Substitutions in a nanobody against bacterial BolA

Target, the bacterial BolA protein: MPTAIQTTINRKLQDAFCPQKLEVINESHLHVGHPHHEHAFDGKGETHFRVKILSVSFSGMTRVEIHRAIYKVLQKELATCVHALALEVESV

Starting nanobody (both chains are numbered sequentially): QVQLQESGGGLEQAGDSLRLSCAASGLTSSTYGGGWFRQAPGKEREFVAYINSRGDRTYYTNSVKGRFTISRDNAKNTVYLQMNSLKPEDTAVYYCARVPRPSPNSPEPWRSYWGQGTQVTVSS

The two are predicted to dock like this:
């Protein structure tokens, strides 16, 4: 069975940041076109994501630091199947 | 090896109090925040409380504010959740977590650590 990339992103962000709110949205349908990667795992249609995340762990961090931390956690997905990742970050 | 052990769960009546403990080994407590999460049957895991590594900032979900208090003892590498005025809706498996400060400059992705959970059941 194919592995949902959305589920993987959700799990990784939960594990890294213990967020108070987390929403991972597949926006691939907004970028209609031919598949970009024939080896993109069974995540066909899972190439563009929006992440809405609120975490107390971001307290004291700049927006750039938070973006880098999220990209570090998701670096495998970004290197393979995720073409675009939009981030909406909040701290308490 | 990092290990987190929750204790203190049990069966209580509404209005009672209960204190959960989360002892950790294999990590340096002063570099990790402490968190409590809970999961009721058929529901998503939800945030309950957080305390930063220094212990001087705390955060709570709205439904527990004024009733629950998170605290920590770094010398014992332990994080606590004091649960007062318990309600049936507090029934859940409670998980502790240790949450590192995110560090994008680390050579490896950091990660949080989780306990196995302890059951809290509150009857009316």
């Amino acid at each position: 069975m194919p592995t949902a990339i959305q589920t993987t992103i959700n799990r990784k962000l939960q594990d890294a940041f213990c967020p108070q709110k987390l929403e991972v949205i597949n926006e691939s349908h907004l970028h209609v076109g031919h598949p970009h990667h024939e080896h993109a795992f069974d995540g066909k249609g899972e190439t563009h994501f929006r992440v809405k995340i609120l975490s107390v762990s971001f307290s004291g961090m700049t927006r750039v630091e938070i973006h880098r931390a999220i990209y570090k956690v998701l670096q495998k997905e970004l290197a393979t199947c995720v073409h675009a990742l939009a981030l909406e970050v909040e701290s308490v | 090896q990092v290990q987190l052990q929750e204790s203190g769960g049990g069966l209580e009546q509404a209005g009672d109090s209960l204190r959960l403990s989360c002892a950790a080994s294999g990590l340096t407590s002063s570099t990790y925040g402490g968190g409590w999460f809970r999961q009721a049957p058929g529901k998503e895991r939800e945030f309950v409380a957080y305390i930063n590594s220094r212990g001087d900032r705390t955060y709570y979900t709205n439904s527990v504010k004024g009733r629950f208090t998170i605290s920590r003892d770094n010398a014992k590498n332990t994080v606590y959740l004091q649960m007062n005025s318990l309600k049936p809706e507090d029934t859940a498996v409670y998980y502790c977590a240790r949450v590192p400060r995110p560090s994008p400059n680390s050579p490896e992705p950091w990660r949080s650590y989780w306990g196995q959970g302890t059951q809290v059941t509150v009857s009316s």

All structures and binding changes here are computational predictions, not measurements.

Q: The binder's Ser112, in CDR3, hydrogen-bonds to the backbone of target Asp15 and Ala16. What does changing serine 112 to asparagine do?

A: It is expected to reduce affinity. The candidate has no reliable modelled placement, so its contacts are unknown. A larger side chain may fit poorly so near the target's backbone.

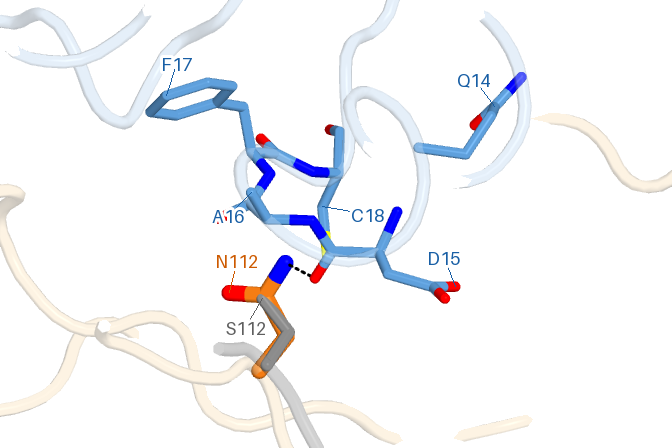
Serine 112 to asparagine near target residues Gln14 to Cys18, with the old side chain gray, the new one orange and the target blue. Here and below, any dashes link polar atoms that lie close in one sampled model; some don't hold up in repeat predictions, and the text doesn't count them.

Q: Trp110, in CDR3, rests against target Phe17, Ala69, Lys72 and Val73. How does tryptophan 110 to phenylalanine fare?

A: Predicted binding is about the same, and the starting design stays. Phe110 meets target Ala16, Phe17 and Val73, so a smaller ring seems adequate for this largely nonpolar patch.

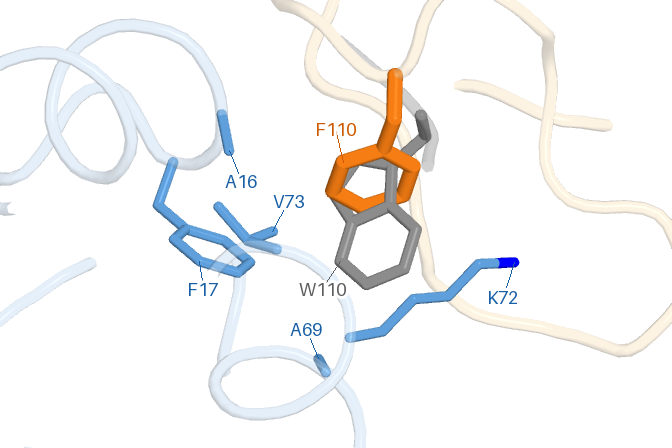
Tryptophan 110 to phenylalanine, with target Ala16, Phe17, Ala69, Lys72 and Val73.

Q: Pro100, in CDR3, only grazes target Ser57. What follows from proline 100 to tyrosine?

A: No real change is predicted, and tyrosine is not kept. It finds no lasting partner. Binder Arg101 gains contacts with target Ser57 and Met61, while binder Pro102 loses Met61, perhaps an even trade.

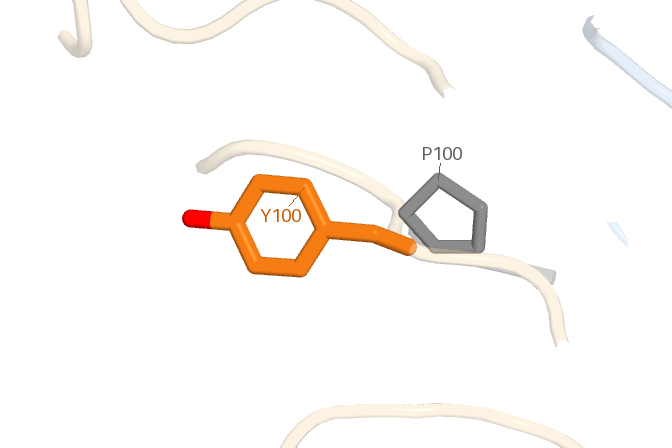
Proline 100 to tyrosine, with no target residue near enough to draw.

Q: Tyr50, in CDR2, lies against target Val56. What about tyrosine 50 to methionine?

A: The modelled interface improves, making this the best design so far. Met50 reaches target Gln20 as well as Val56, while binder Asn52 gains target Ser59 and binder Tyr59 gains Gln20. A slim, flexible side chain probably lets CDR2 settle better than a rigid ring does.

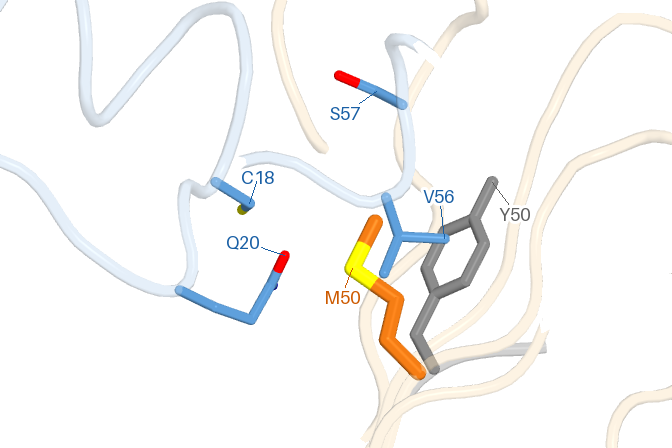
Tyrosine 50 to methionine, with target Cys18, Gln20, Val56 and Ser57.

Q: Thr58, in CDR2, brushes target Val92, and Trp110 still covers target Phe17, Ala69, Lys72 and Val73. What happens with threonine 58 to proline plus tryptophan 110 to phenylalanine?

A: The candidate is predicted to bind more tightly, and both substitutions carry forward. Pro58 remains peripheral, while Phe110 keeps the old contacts and adds target Ala16. Binder Asn52 now hydrogen-bonds to target Ser59 and binder Tyr59 reaches target Leu54, though binder Glu108 loses a salt bridge to target Lys72. Proline may stiffen CDR2, but it is never tried alone, so the credit belongs to the pair.

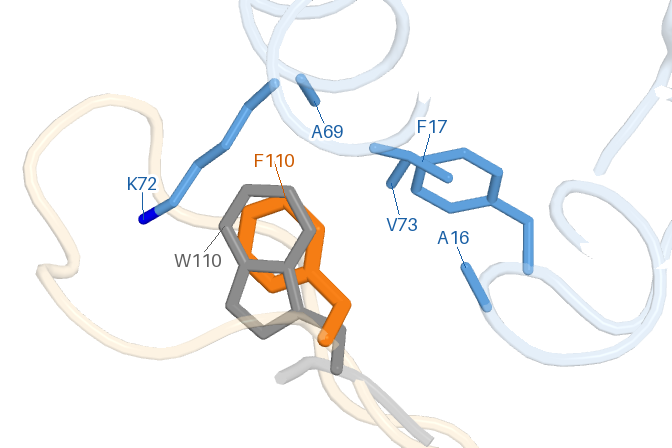
Tryptophan 110 to phenylalanine, with target Ala16, Phe17, Ala69, Lys72 and Val73.

Q: Asn52, in CDR2, touches and hydrogen-bonds to target Ser59. How does asparagine 52 to serine compare?

A: Expected affinity hardly moves, and asparagine stays. Ser52 only skims target Val56 and Ser59, suggesting that the hydrogen bond is dispensable.

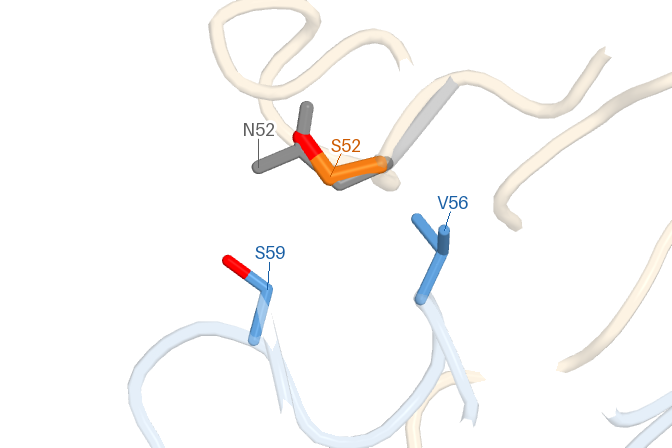
Asparagine 52 to serine, with target Val56 and Ser59.

Q: Met50 contacts target Gln20 and Val56, while Pro107, in CDR3, grazes target Lys72. What comes of methionine 50 to tyrosine with proline 107 to aspartate?

A: A large predicted loss results. The candidate cannot be placed on the target with confidence, and this pairing alone cannot show which substitution is responsible.

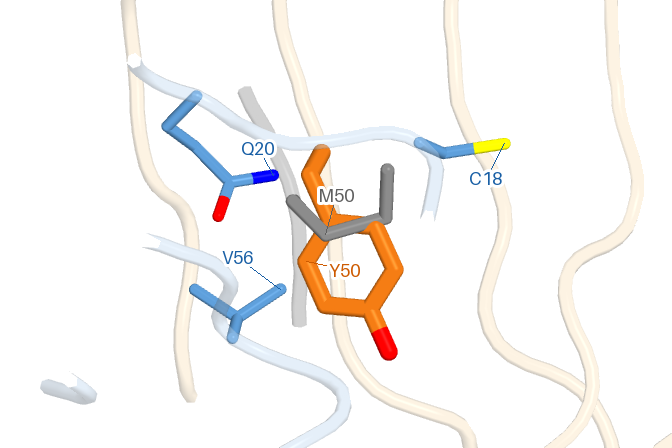
Methionine 50 to tyrosine, with target Cys18, Gln20 and Val56.

Q: The binder's Tyr59, in CDR2, spans target Gln20, Leu54, Val56 and Val92. What is the effect of tyrosine 59 to glutamate?

A: It is expected to reduce affinity sharply. No dependable binding arrangement emerges. A charged side chain is probably a poor replacement for a ring covering mostly hydrophobic residues.

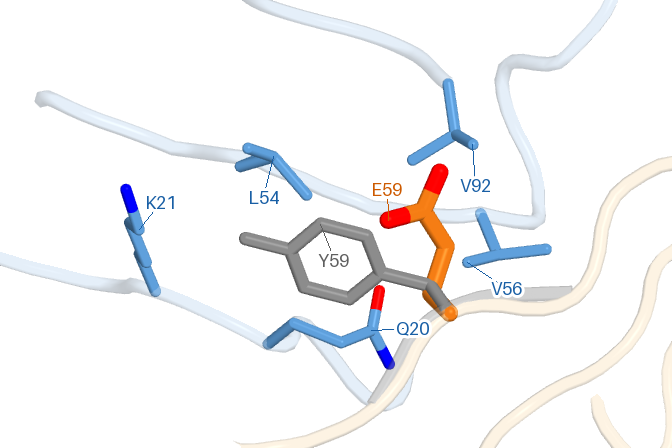
Tyrosine 59 to glutamate, laid onto the earlier design's pose, with target Gln20, Lys21, Leu54, Val56 and Val92.

Q: At the same position, over the same target residues, what does tyrosine 59 to glutamine do?

A: This candidate is predicted to bind far more weakly, again with uncertain placement. Glutamine is neutral, so losing the broad aromatic surface is a likelier cause than charge for both results.

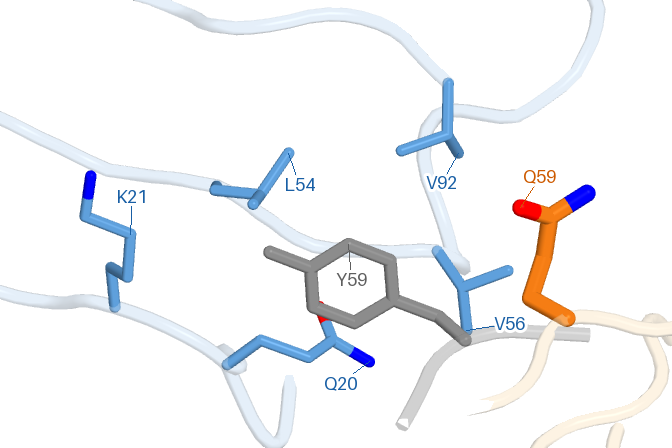
Tyrosine 59 to glutamine, with target Gln20, Lys21, Leu54, Val56 and Val92.

Q: Asn52 still bonds to target Ser59. How does asparagine 52 to leucine fare?

A: The modelled interface deteriorates greatly. Leu52 leans on target Val56, while binder Tyr59 loses target Gln20 and Leu54, and binder Arg57 loses target Val92. Since serine is tolerated without the hydrogen bond, leucine's nonpolar bulk probably displaces the loop.

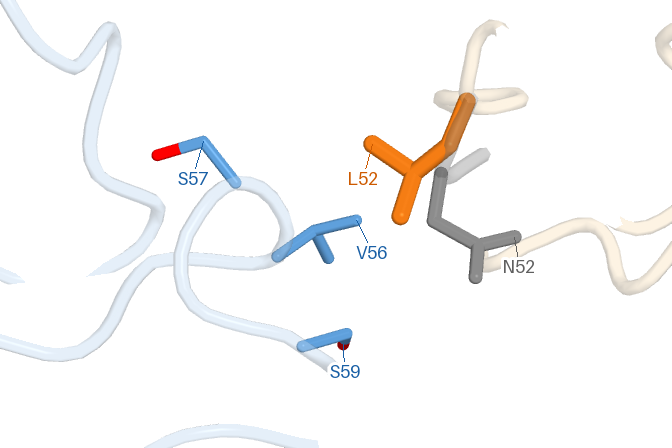
Asparagine 52 to leucine, with target Val56, Ser57 and Ser59.

Q: Ala97, at the base of CDR3, lightly touches target Cys18. What about alanine 97 to proline?

A: The predicted loss is large. Pro97 makes no consistent target contact, but losing so faint a touch hardly explains this. Proline lacks a backbone NH and may distort the loop's foundation.

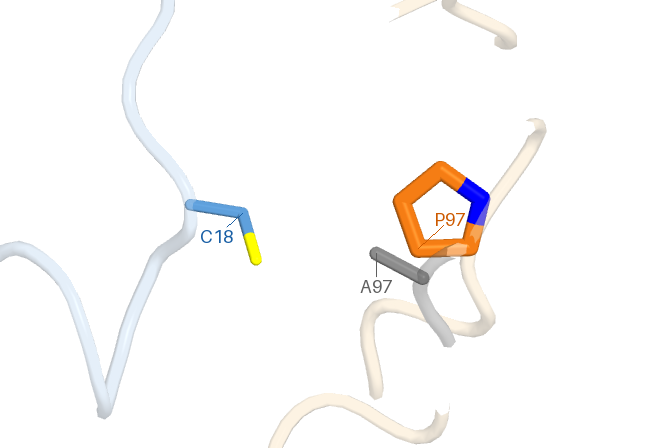
Alanine 97 to proline, with target Cys18.

Q: Val99, in CDR3, sits against target Phe17, Cys18 and Ser57. What follows from valine 99 to phenylalanine?

A: Much weaker binding is predicted. Phe99 keeps target Cys18 and Ser57 but trades Phe17 for Val56. The ring may be too large for the space that valine fills.

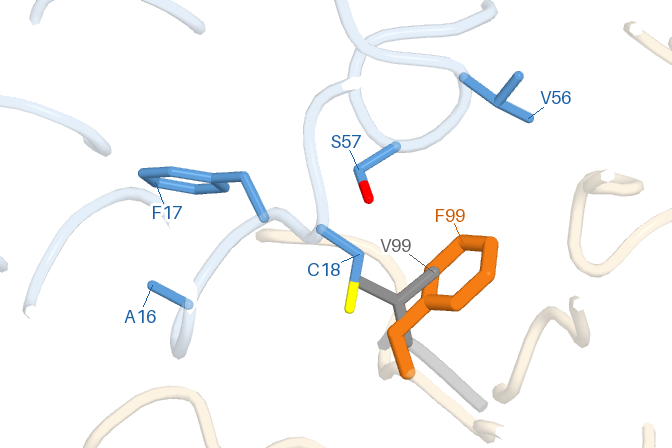
Valine 99 to phenylalanine, with target Ala16, Phe17, Cys18, Val56 and Ser57.

Q: The binder's Arg57, in CDR2, lies against target Val92. What does arginine 57 to serine do?

A: It is expected to reduce affinity. The new serine hydrogen-bonds to target Ser59, which apparently does not make up for the long side chain's contact with Val92.

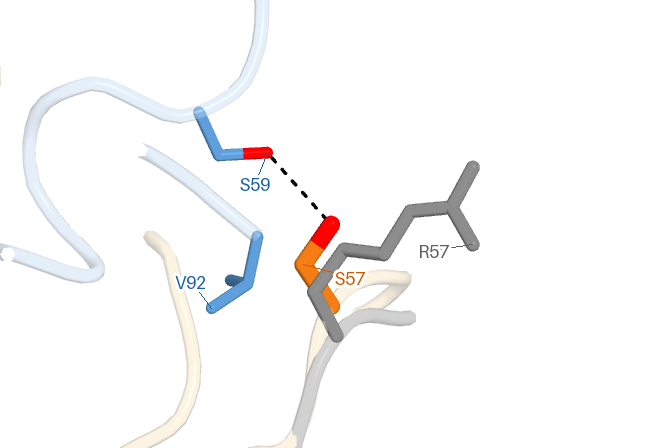
Arginine 57 to serine, with target Ser59 and Val92.

Q: Met50 touches target Gln20 and Val56. What happens with methionine 50 to tyrosine by itself?

A: Predicted affinity falls steeply. Tyr50 contacts target Val56 and Ser57 but not Gln20. Binder Asn52 loses target Ser59 and binder Arg57 loses target Val92, suggesting that the ring shifts CDR2. This substitution could alone account for the earlier loss alongside Asp107.

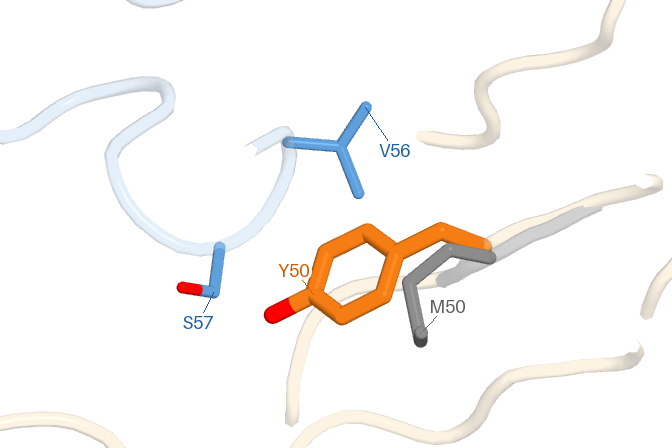
Methionine 50 to tyrosine, the old binder laid onto the new pose, with target Val56 and Ser57.

Q: Phe110 covers target Ala16, Phe17, Ala69, Lys72 and Val73. How does phenylalanine 110 to histidine compare?

A: Predicted binding is essentially unchanged, and phenylalanine stays. His110 retains only target Ala16 and Val73, so this position seems to accept varied rings without needing every contact.

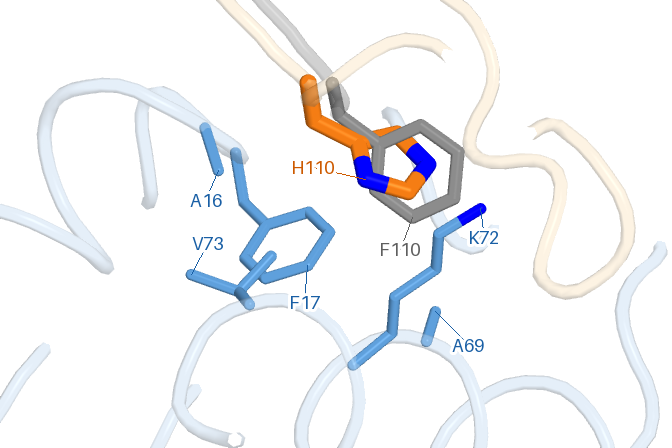
Phenylalanine 110 to histidine, with target Ala16, Phe17, Ala69, Lys72 and Val73.

Q: Met50 meets target Gln20 and Val56, whereas Arg54, also in CDR2, has no regular target partner. What comes of methionine 50 to tyrosine with arginine 54 to lysine?

A: The modelled interface deteriorates badly. Lys54 has no partner either, and the CDR2 contacts vanish as they do with Tyr50 alone, making tyrosine the likely cause. A restored salt bridge from binder Glu108 to target Lys72 does not compensate.

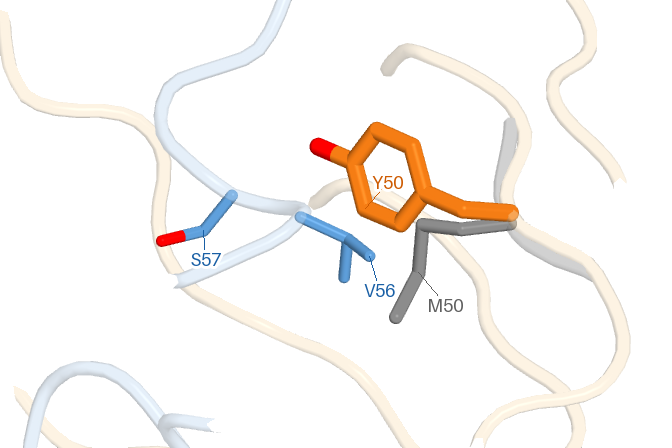
Methionine 50 to tyrosine, the old binder laid onto the new pose, with target Val56 and Ser57.

Q: Ser112 hydrogen-bonds to the backbone of target Asp15, partly through its own backbone. What about serine 112 to proline?

A: The candidate is predicted to bind more weakly. Pro112 touches target Asp15, Ala16 and Cys18, but the hydrogen bonds disappear, as proline has no hydroxyl or backbone NH to donate. Together with the asparagine result, this suggests that serine's small size and bonding geometry both matter.

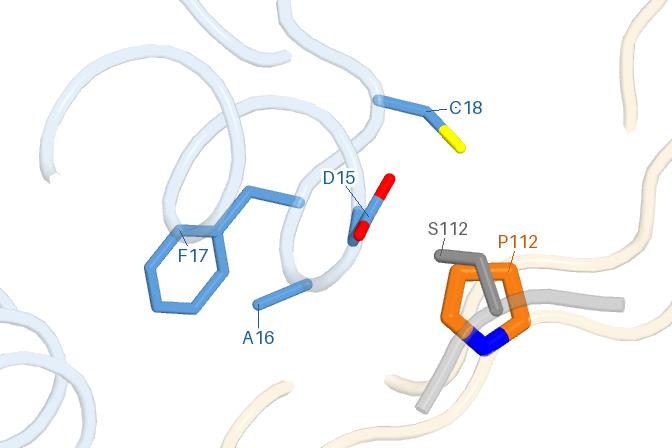
Serine 112 to proline, with target Asp15, Ala16, Phe17 and Cys18.

Q: Pro100 grazes target Ala16 and Ser57. What does proline 100 to arginine do?

A: It is expected to enhance affinity and is kept. Arg100 itself holds no stable target contact. Binder Arg101 bonds to the backbone of target Ser57 and, like binder Phe110, reaches target Met61, while binder Pro102 loses target Phe17, Ser57 and Phe58. The loop seems to rearrange, but tyrosine brings similar Arg101 contacts to the starting design with no predicted gain, so contacts do not fully explain this result.

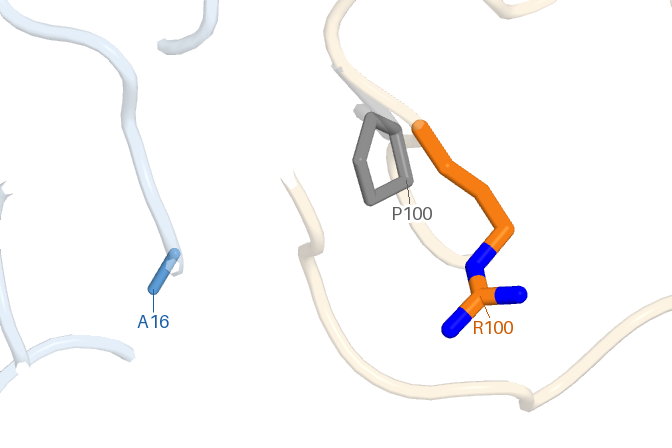
Proline 100 to arginine, with target Ala16.

The best design overall carries Met50, Pro58, Arg100 and Phe110. It is predicted to bind far more tightly than the start, with moderate confidence in its modelled interface.

Final nanobody: QVQLQESGGGLEQAGDSLRLSCAASGLTSSTYGGGWFRQAPGKEREFVAMINSRGDRPYYTNSVKGRFTISRDNAKNTVYLQMNSLKPEDTAVYYCARVRRPSPNSPEPFRSYWGQGTQVTVSS

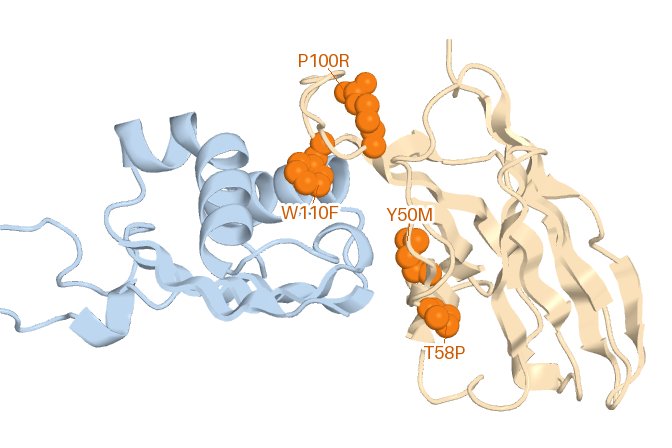
The final complex, with the target pale blue, the binder pale orange and side chains differing from the start as orange spheres.

Against BolA, the predictions favor a CDR2 with flexible, nonpolar methionine at 50 against target Cys18, Gln20 and Val56, and aromatic tyrosine at 59 across target Gln20, Leu54, Val56 and Val92. Binder position 52 suits a small polar residue, and 57 suits long arginine beside target Val92.

In CDR3, they favor compact valine at 99 against target Phe17, Cys18 and Ser57, a ring at 110 near target Ala16 and Phe17, and serine at 112 bonding to the target backbone around Asp15. Arginine at 100 appears to help indirectly, with neighbouring Arg101 bonding to the backbone of target Ser57 and Ser59.

They disfavor, in the binder, tyrosine at 50, leucine at 52, serine at 57, glutamate or glutamine at 59, proline at 97, phenylalanine at 99, and asparagine or proline at 112.